# Side-chain swaps in an antibody Fv designed against a kinase association-domain protein

The target was calcium/calmodulin-dependent protein kinase II association-domain domain-containing protein.

Target sequence (residues unprefixed): MILSETQQIIKIIETFFETGKTKNFAPLREIQLNDSAFSSFSDMPPYDLKDYTTSMVLEELRFVSISDYDYQIKNPKISIFGETAIVAFELQQKGMLVDNKAYTGEYITIQGRATFVLVKKPTWKIVHIHLSKIKE

Starting Fv (heavy chain H:, light chain L:, each numbered sequentially): VH: QVQLVQSGAEVKKPGASVKVSCKASGYNFTRHYLHWVRQAPGQGLEWMGYIFAAINYTKYAQNFQDRVTMTRDTSISTAYMELSRLRSDDTAVYYCARDGYIPYGQRLPYWGQGTTVTVSS VL: DIVMSQSPSSLSASVGDRVTITCKSSQSNSYGSDGHNEFAWYQQKPGKSPKLLIYWASRRQSGVPDRFSGSGSGTDFTLTISSLQPEDFATYYCQQGDDYITFGQGTKLEIK

Computed backbone of the complex, before any changes:
């Protein structure tokens, strides 16, 4: 099946979050541009702007730290400007933090917003991520 | 059994530097933040900053930014805090402490025993 | 910069009393409808390292007796000891932050 540009882009975004469910992190490096132009902001500390190398380590750590990870992408808006795309959406993430020493689990839910910027080189790749939590 | 064991007491003169070590065991050293917190005699707790061991990423409290350096050696699971240009009001007990869980882990359930640093002429 | 103000700065009470310590922060650190307050309470006895009592404003750390409870949200937080014991003589610190951490100035609890 041949995917439209929009379908290709949303599949990349879904692949990013699906690695949190599968715990197979190889796809993260395939969908993100390994280039000095890459940057990201995270919805967990550290909140500073991060480069590719730092982002790959922290993305994997984040996903491995939450068992039974699940997510929902809500109200996505995809805008394509030639070989650049911007994807904005509301994001719910959930799962379980487990303290094996105390035999306790702490269920978490994160409500937030996401912006992904992608470039086509020659396939679509993520070049920027901004994840944030909604404050009250 | 998470354990944090710190280096011994130090006596320093004003203008010198001190480097305190914190050896970690009982957990995956590269999956956690290690914080440094000091306490002057008769005073409260003062957060100095943290290091994320996996990638040598540091964040410092503003009032220490110019004088503190936090490092680690992952091969021996040890973090270090170096404070330069010491003053008499840097006399304190210096603690290392480990976070809870990422992403909600900025509470400090595990603490070292503390290292007394005395700065006097 | 978040400023944390504890009340009272010191307190005397008898064994068996219910005691309350409050902490007010200059900024809220709450997230979403089921977000967690990045707010904690610590106990410190003379010559010892601090001990985590309460996190996420109201959750007891493992091993902490149930006479310790925390409550509050937004900017106003409370630690309660429901029936004071002799071993509860200590200084108590509140803490807020999820990236930068700030401690309150402390409350010294004396048993009389």
């Amino acid at each position: 099946m041949i995917l439209s540009e929009t379908q290709q882009i949303i599949k990349i975004i879904e692949t990013f979050f699906e690695t949190g469910k599968t715990k197979n992190f190889a796809p993260l490096r395939e969908i993100q541009l390994n280039d000095s132009a890459f940057s990201s902001f995270s919805d967990m500390p550290p909140y500073d702007l991060k480069d590719y190398t730092t982002s790959m380590v922290l993305e994997e750590l984040r996903f491995v730290s939450i068992s039974d990870y699940d997510y929902q992408i809500k109200n996505p808006k995809i805008s394509i400007f030639g070989e650049t795309a911007i994807v904005a959406f509301e994001l719910q993430q959930k799962g379980m933090l487990v303290d094996n020493k105390a035999y306790t689990g702490e269920y978490i839910t994160i409500q937030g917003r996401a912006t992904f910027v992608l470039v086509k080189k020659p396939t679509w790749k993520i070049v920027h991520i901004h994840l944030s939590k909604i404050k009250e | 059994q998470v354990q944090l064991v710190q280096s011994g007491a130090e006596v320093k003169k004003p203008g010198a530097s001190v480097k305190v070590s914190c050896k970690a065991s009982g957990y995956n050293f590269t999956r956690h933040y290690l914080h440094w917190v000091r306490q002057a005699p008769g005073q409260g707790l003062e957060w100095m900053g943290y290091i994320f061991a996996a990638i040598n990423y540091t964040k410092y409290a503003q009032n220490f930014q110019d004088r503190v350096t936090m490092t680690r050696d992952t091969s021996i699971s040890t973090a270090y805090m170096e404070l330069s240009r010491l003053r008499s009001d840097d006399t304190a007990v210096y603690y290392c402490a480990r976070d809870g869980y990422i992403p909600y882990g900025q509470r400090l359930p595990y603490w070292g025993q503390g290292t007394t640093v005395t700065v006097s002429s | 910069d978040i400023v944390m103000s504890q009340s009272p700065s010191s307190l005397s009470a008898s064994v068996g009393d219910r005691v309350t310590i409050t902490c007010k922060s200059s900024q809220s650190n709450s997230y979403g409808s089921d977000g967690h307050n990045e707010f904690a309470w610590y106990q410190q006895k003379p010559g010892k390292s601090p001990k985590l009592l309460i996190y996420w404003a109201s959750r007891r750390q493992s091993g902490v007796p149930d006479r310790f409870s925390g409550s509050g949200s937004g900017t106003d937080f409370t630690l309660t000891i429901s029936s004071l014991q002799p071993e509860d003589f200590a200084t108590y610190y509140c803490q807020q932050g999820d990236d930068y951490i700030t401690f309150g100035q402390g409350t010294k609890l004396e048993i009389k």

All structures and binding effects described here were predicted by computation, and none was measured experimentally.

## Round 1: H:Phe52Tyr, H:Tyr57Arg, L:Asp98Ala

Initially, H:Phe52 lay against helical Val57, Leu58 and Leu61, H:Tyr57 touched Pro46 and hydrogen-bonded to Asp48, and L:Asp98 bonded to Tyr47 and Lys133. Benchmarked against the starting design, the variant ranked far lower for predicted binding and was dropped. H:Tyr52 kept the helix contacts and H:Arg57 paired with Asp48 but left Pro46. H:Ala98 lost both the hydrogen bond and the salt bridge, which the new charge pair may not have offset.

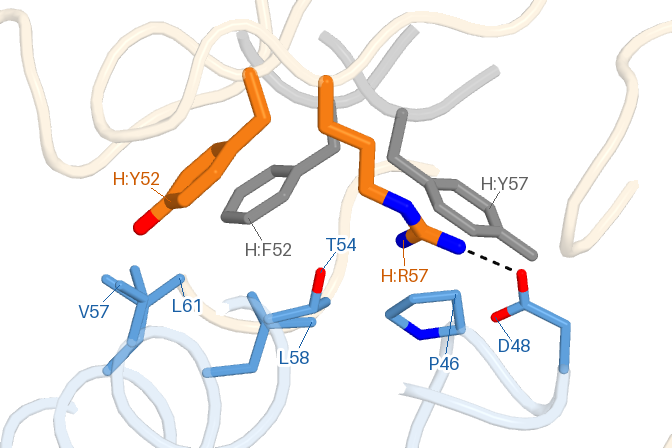
H:Tyr57Arg and H:Phe52Tyr near Pro46, Asp48 and Leu58, with old side chains gray, new ones orange and target residues blue. These views use one predicted model apiece and draw its polar contacts as dashes; the discussion ignores those that don't recur across predictions.

## Round 2: H:Tyr57Trp, H:Gly105Ser, L:Gly32Phe

H:Tyr57 in CDR-H2 contacted Pro46 and Asp48, H:Gly105 had no stable partner, and L:Gly32 bonded backbone to backbone with Ile134. The set was a large predicted gain for binding and became the incumbent. H:Trp57 gave up the Asp48 hydrogen bond but spanned Pro46, Asp48, Lys50 and Thr54. L:Phe32 rested on Lys135, while H:Ser105 remained unengaged. Broader aromatic coverage plausibly helped, although no swap was tested alone.

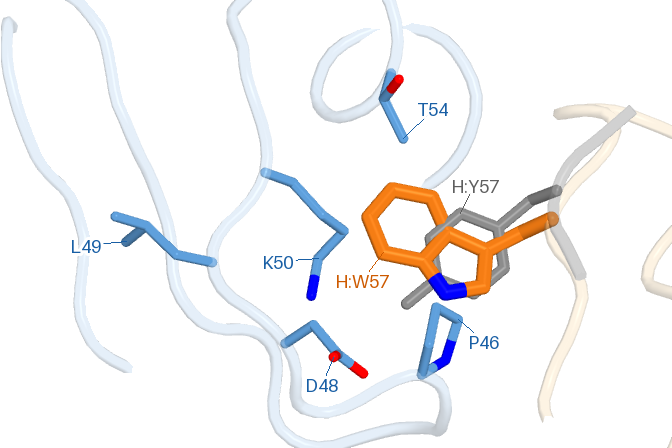
H:Tyr57Trp beside Pro46, Asp48, Lys50 and Thr54.

## Round 3: L:Asn29Asp, L:Phe32Trp, L:Asp98Phe

L:Asn29 grazed Lys135, L:Phe32 lay against it, and L:Asp98 in CDR-L3 bonded to Tyr47 and Lys133. With these swaps, the binder was predicted to grip the target far worse than the incumbent did. L:Asp29 had no steady partner, L:Trp32 moved to Ile110, and L:Phe98 met Pro45 and Tyr47. Its nonpolar ring could not reproduce the aspartate's bonds, a likely cost.

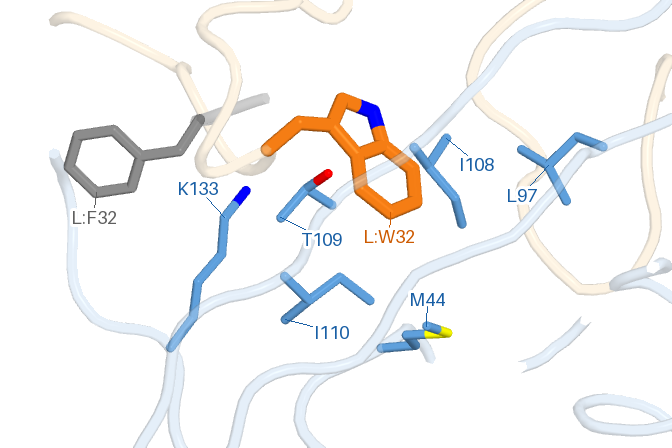
L:Phe32Trp near Ile108, Ile110 and Lys133, with the old binder superimposed on the new pose.

## Round 4: H:Tyr50Ile, L:Phe32Leu, L:Asp98Trp

H:Tyr50 brushed Pro45 and Pro46, L:Phe32 touched Lys135, and L:Asp98 held Tyr47 and Lys133. The combination greatly impaired modelled binding and was discarded. H:Ile50 lost contact, L:Leu32 reached Lys135 and Glu136, and L:Trp98 settled on Pro45 and Pro46. Again, bulk seemed a poor substitute for the polar bonds of L:Asp98.

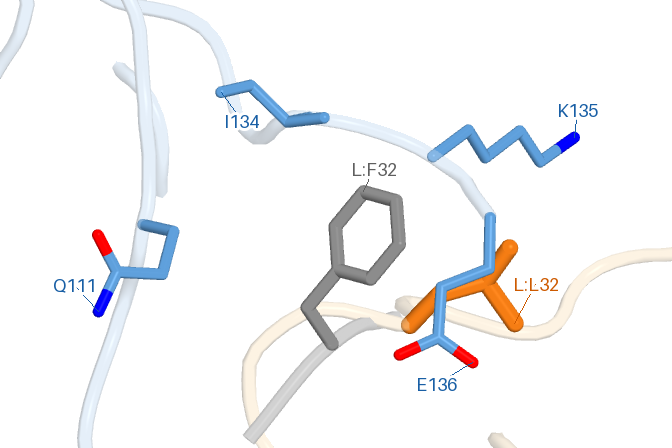
L:Phe32Leu beside Ile134, Lys135 and Glu136.

## Round 5: H:Trp57Tyr, L:Phe32Ala, L:Ser33Asp

H:Trp57 covered Pro46, Asp48, Lys50 and Thr54, L:Phe32 met Lys135, and L:Ser33 bonded to the Thr109 backbone. Predicted binding under these swaps was severely impaired, so the incumbent stood. H:Tyr57, L:Ala32 and L:Asp33 hydrogen-bonded to Asp48, Ile134 and Gln111, respectively. These bonds apparently did not repay the lost packing against Lys50, Thr54 and Lys135.

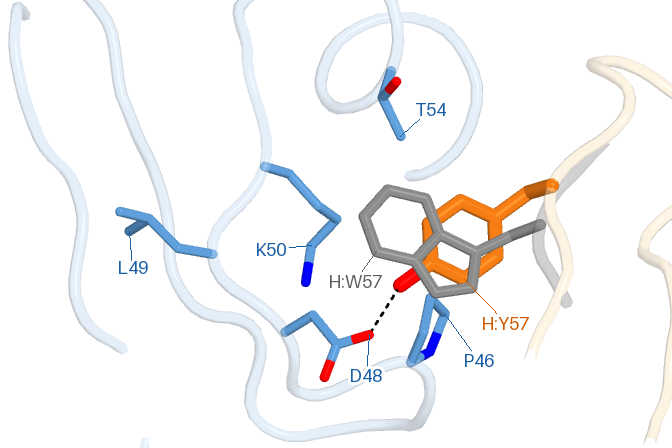
H:Trp57Tyr among Pro46, Asp48, Lys50 and Thr54.

## Round 6: H:Trp57Tyr, H:Tyr104Trp, L:Phe32Gly, L:Ser33Gly

H:Tyr104 in CDR-H3 hydrogen-bonded to Asp43 and Arg62 and touched Ile108, Ile110 and Lys133. H:Trp57 covered the Pro46 patch, and L:Phe32 and L:Ser33 met Lys135 and Thr109. Against the incumbent, the variant ranked far lower for computed binding. H:Trp104 reached additional residues but lost the Arg62 bond, H:Tyr57 left Lys50, and L:Gly33 only skimmed Thr109. Adjacent glycines may also have loosened CDR-L1.

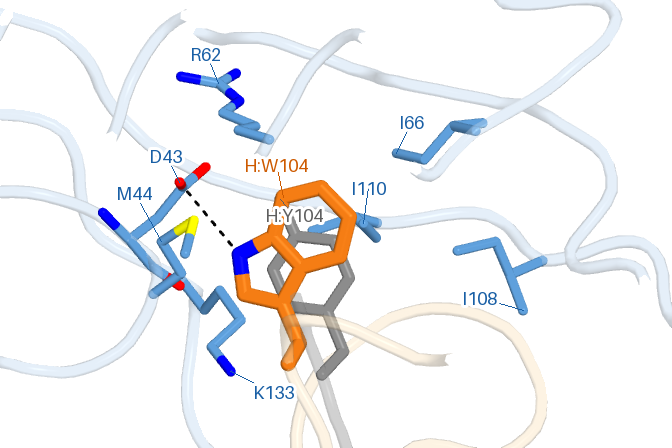
H:Tyr104Trp amid Asp43, Met44, Arg62, Ile108 and Ile110.

## Round 7: H:Tyr33Phe, H:Ile55Asn, H:Trp57Tyr, H:Pro103Gln

H:Tyr33 in CDR-H1 bonded to the Pro45 backbone, H:Ile55 and H:Trp57 bridged Pro46 and the Thr54 helix, and H:Pro103 touched Ile66 and Leu97. The set was a large loss for predicted binding. H:Phe33, lacking the hydroxyl, lost its bond, and H:Asn55 traded nonpolar contacts for a hydrogen bond to Thr54. H:Tyr57 covered less surface, and H:Gln103 met Leu58. The hold on both loop and helix had probably weakened.

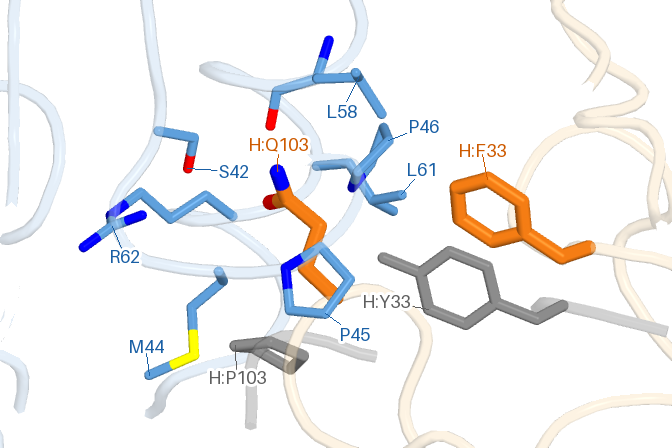
H:Pro103Gln and H:Tyr33Phe near Met44, Pro45, Pro46 and Leu58.

## Round 8: H:Tyr33Met, H:Trp57Tyr, L:Asp99Trp

H:Tyr33 and L:Asp99 bonded to the backbones of Pro45 and Tyr47, respectively, while H:Trp57 lay along the same loop. With these swaps, the binder's expected grip was far weaker. H:Met33 disengaged, H:Tyr57 left Lys50, and L:Trp99 touched Tyr47 without bonding. Removing the like charge that L:Asp99 placed near Asp48 apparently could not offset these losses.

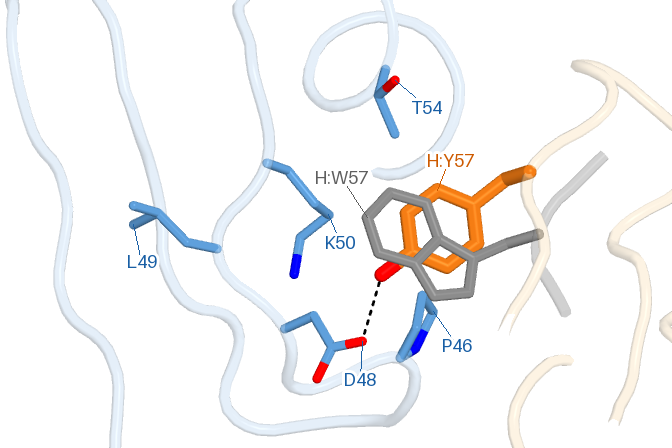
H:Trp57Tyr alongside Pro46, Asp48, Leu49, Lys50 and Thr54.

## Round 9: H:Arg31Asn, H:Phe52Ile, H:Ile102Phe, L:Tyr31Asp

H:Arg31, H:Phe52 and H:Ile102 all touched Leu61, with H:Phe52 also reaching Met44 and Leu58, and H:Ile102 reaching Ser65. L:Tyr31 lay against Lys133 and Lys135. The combination improved modelled binding and became the incumbent.

H:Asn31 kept Leu61, H:Ile52 shifted to Pro46, and H:Phe102 added Arg62. Elsewhere, H:Ser105 met Pro45 and L:Ser33 bonded to the Ile134 backbone. Wider coverage by the new ring and these added contacts may have outweighed placing L:Asp31 near the like-charged Glu136.

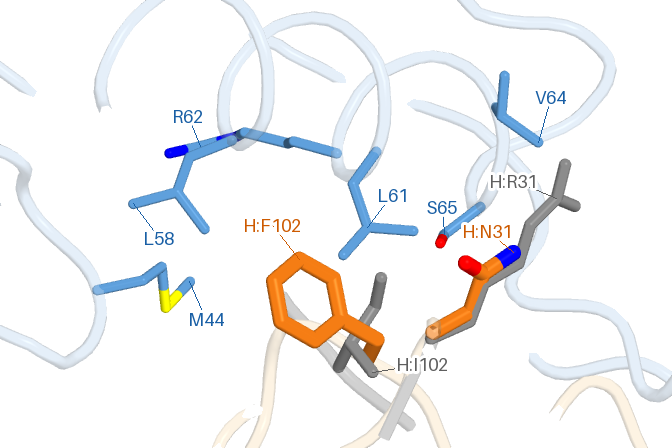
H:Ile102Phe and H:Arg31Asn beside Leu61, Arg62 and Ser65.

## Round 10: H:Tyr101Val, L:Ser30Arg, L:Asp31Asn, L:Asp99Trp

H:Tyr101 lay across target Leu97, Val98 and Asp99, and L:Ser30 had no stable partner. L:Asp31 sat near Glu136, and L:Asp99 bonded to the Tyr47 backbone. Predicted binding under these swaps was impaired relative to the new incumbent. H:Val101 retained only Leu97, L:Arg30 stayed unengaged, and L:Trp99 lost the backbone bond. A new hydrogen bond from L:Asn31 to Tyr47 seemingly fell short of compensating.

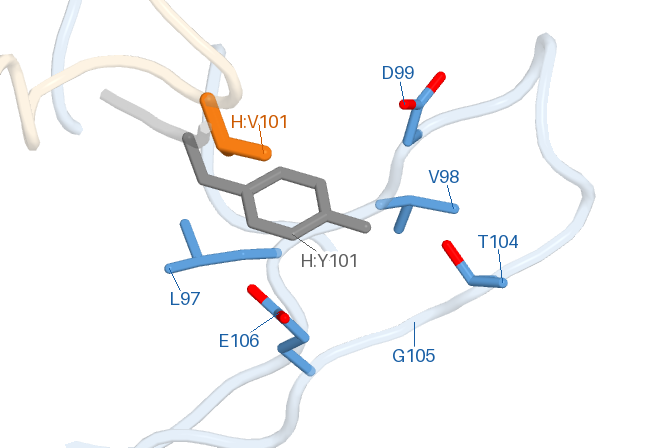
H:Tyr101Val facing target Leu97, Val98 and Asp99.

## Round 11: L:Asp31Glu, L:Ser33Ala, L:Asp99Asn

L:Asp31 neighbored Glu136, while L:Ser33 and L:Asp99 bonded to the backbones of Ile134 and Tyr47. Compared with the incumbent, the variant ranked lower for predicted binding. L:Glu31 made no steady contact, and L:Ala33 and L:Asn99 made only glancing ones. The lost hydrogen bonds probably mattered more than the relief from nearby like charges.

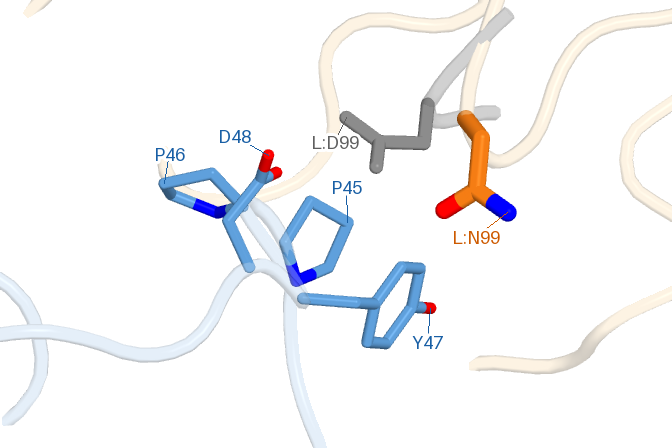
L:Asp99Asn next to Pro45, Pro46, Tyr47 and Asp48.

## Round 12: H:Asn31Arg, H:Ile52Phe, H:Trp57Tyr

H:Asn31 touched Leu61, H:Ile52 touched Pro46, and H:Trp57 extended from Pro46 to Thr54. Restoring the starting residues was a large loss for computed binding. H:Arg31 kept Leu61, H:Phe52 returned to the helix, and H:Tyr57 regained its Asp48 bond but lost Lys50. This fitted a preference for the larger indole ring without isolating it.

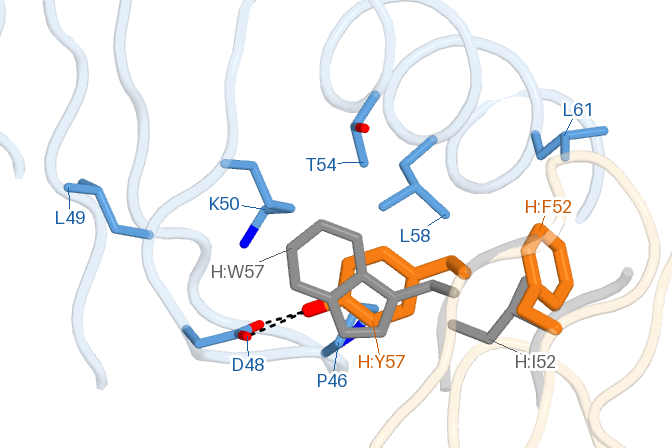
H:Trp57Tyr and H:Ile52Phe near Pro46, Asp48, Lys50, Leu58 and Leu61.

## Round 13: H:Tyr33Trp, H:Ile55Pro, H:Tyr101Leu, L:Asp34Gln

H:Tyr33 bonded to Pro45, H:Ile55 touched Val57 and Leu58, H:Tyr101 covered target Leu97 through Asp99, and L:Asp34 met Ile110. With these swaps, the binder was predicted to hold the target far less well. H:Pro55 and H:Leu101 kept their predecessors' partners, so their contacts did not explain the drop. Possible causes were the backbone bond missing from H:Trp33 and the merely marginal contacts of L:Gln34.

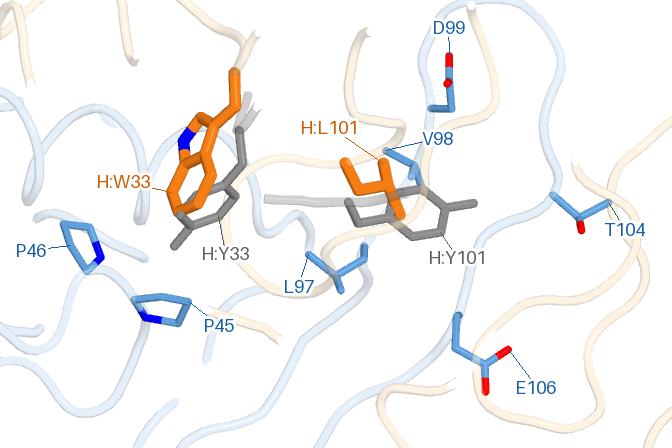
H:Tyr101Leu and H:Tyr33Trp with target Pro45, Pro46, Leu97, Val98 and Asp99.

## Round 14: H:Tyr101Val, H:Pro103Lys, L:Trp56Tyr

H:Tyr101 spanned target Leu97 through Asp99, H:Pro103 rested on Met44, and L:Trp56 in CDR-L2 touched Glu106. The combination sharply impaired modelled binding. H:Val101 lost target Asp99, H:Lys103 contacted Met44 and Arg62, and L:Tyr56 hydrogen-bonded to Glu106. Replacing a rigid proline with a positive side chain beside Arg62 may have unsettled CDR-H3.

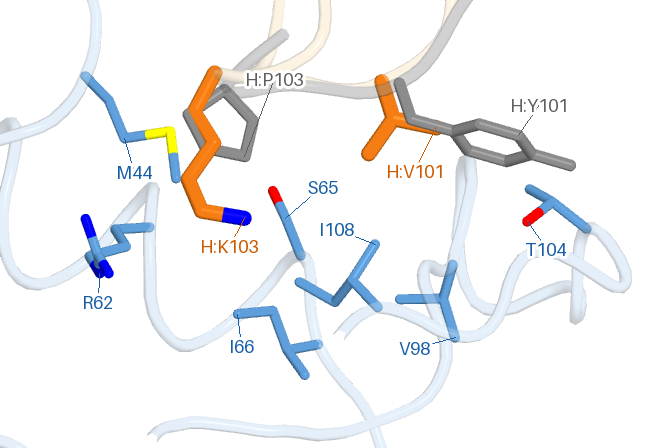
H:Tyr101Val and H:Pro103Lys near Met44, Arg62 and Val98.

## Round 15: H:Tyr33Phe, H:Phe102Glu, H:Tyr110Phe

H:Tyr33 bonded to Pro45, H:Phe102 covered Leu61, Arg62 and Ser65, and H:Tyr110 had no stable target contact. Expected binding under these swaps was severely impaired, and the incumbent remained. H:Phe33 only brushed Pro45 and Pro46, H:Glu102 left the helix for Leu97, and H:Phe110 stayed unengaged. Losing both the hydroxyl anchor and the ring on the helix was the likely cause.

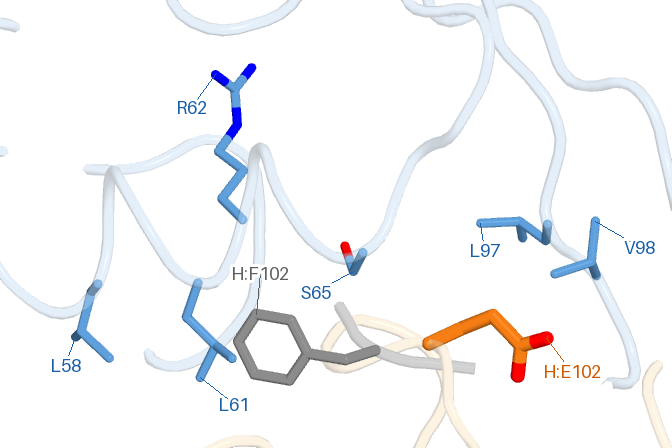
H:Phe102Glu near Leu61, Arg62, Ser65 and Leu97.

## The accumulated swaps

The best design arose in round 9 and ranked far above the start for predicted binding. It carried H:Arg31Asn, H:Phe52Ile, H:Tyr57Trp, H:Ile102Phe, H:Gly105Ser, L:Tyr31Asp and L:Gly32Phe.

Final Fv: VH: QVQLVQSGAEVKKPGASVKVSCKASGYNFTNHYLHWVRQAPGQGLEWMGYIIAAINWTKYAQNFQDRVTMTRDTSISTAYMELSRLRSDDTAVYYCARDGYFPYSQRLPYWGQGTTVTVSS VL: DIVMSQSPSSLSASVGDRVTITCKSSQSNSDFSDGHNEFAWYQQKPGKSPKLLIYWASRRQSGVPDRFSGSGSGTDFTLTISSLQPEDFATYYCQQGDDYITFGQGTKLEIK

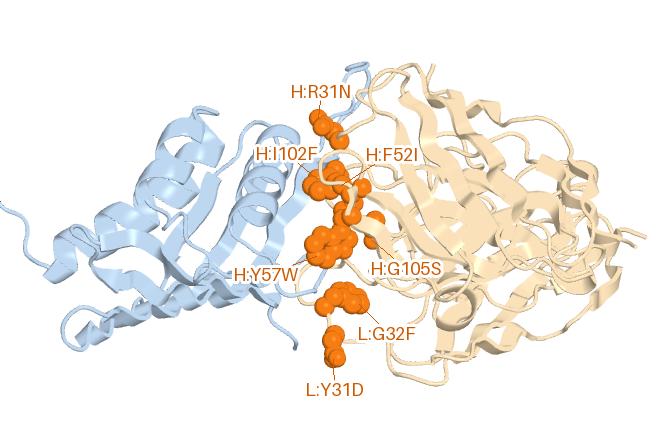
The final complex, with the target pale blue, the binder pale orange and side chains differing from the start as orange spheres.

## What the predictions favored for this target

Because swaps always came in groups, these preferences were inferred. The predictions favored broad aromatic side chains: tryptophan at H:57 across Pro46, Asp48, Lys50 and Thr54, phenylalanine at H:102 on the Leu61 helix, and tyrosine at H:101 over target Leu97 through Asp99. Nonpolar H:Ile55 and H:Pro103 added packing. L:Phe32 was also retained, although the final contacts did not explain its role.

They also favored polar anchors: H:Tyr33 to the Pro45 backbone, L:Asp98 and L:Asp99 to Tyr47, and L:Ser33 to the Ile134 backbone. Salt bridges from H:Lys59 to Asp48 and from H:Arg107 and L:Arg59 to Glu106 were present but never varied.

The predictions disfavored sets that shrank H:Trp57, replaced the polar anchors with nonpolar or bulky residues, or put charge at H:102 or H:103. They favored keeping a backbone hydrogen bond even when a like charge sat nearby.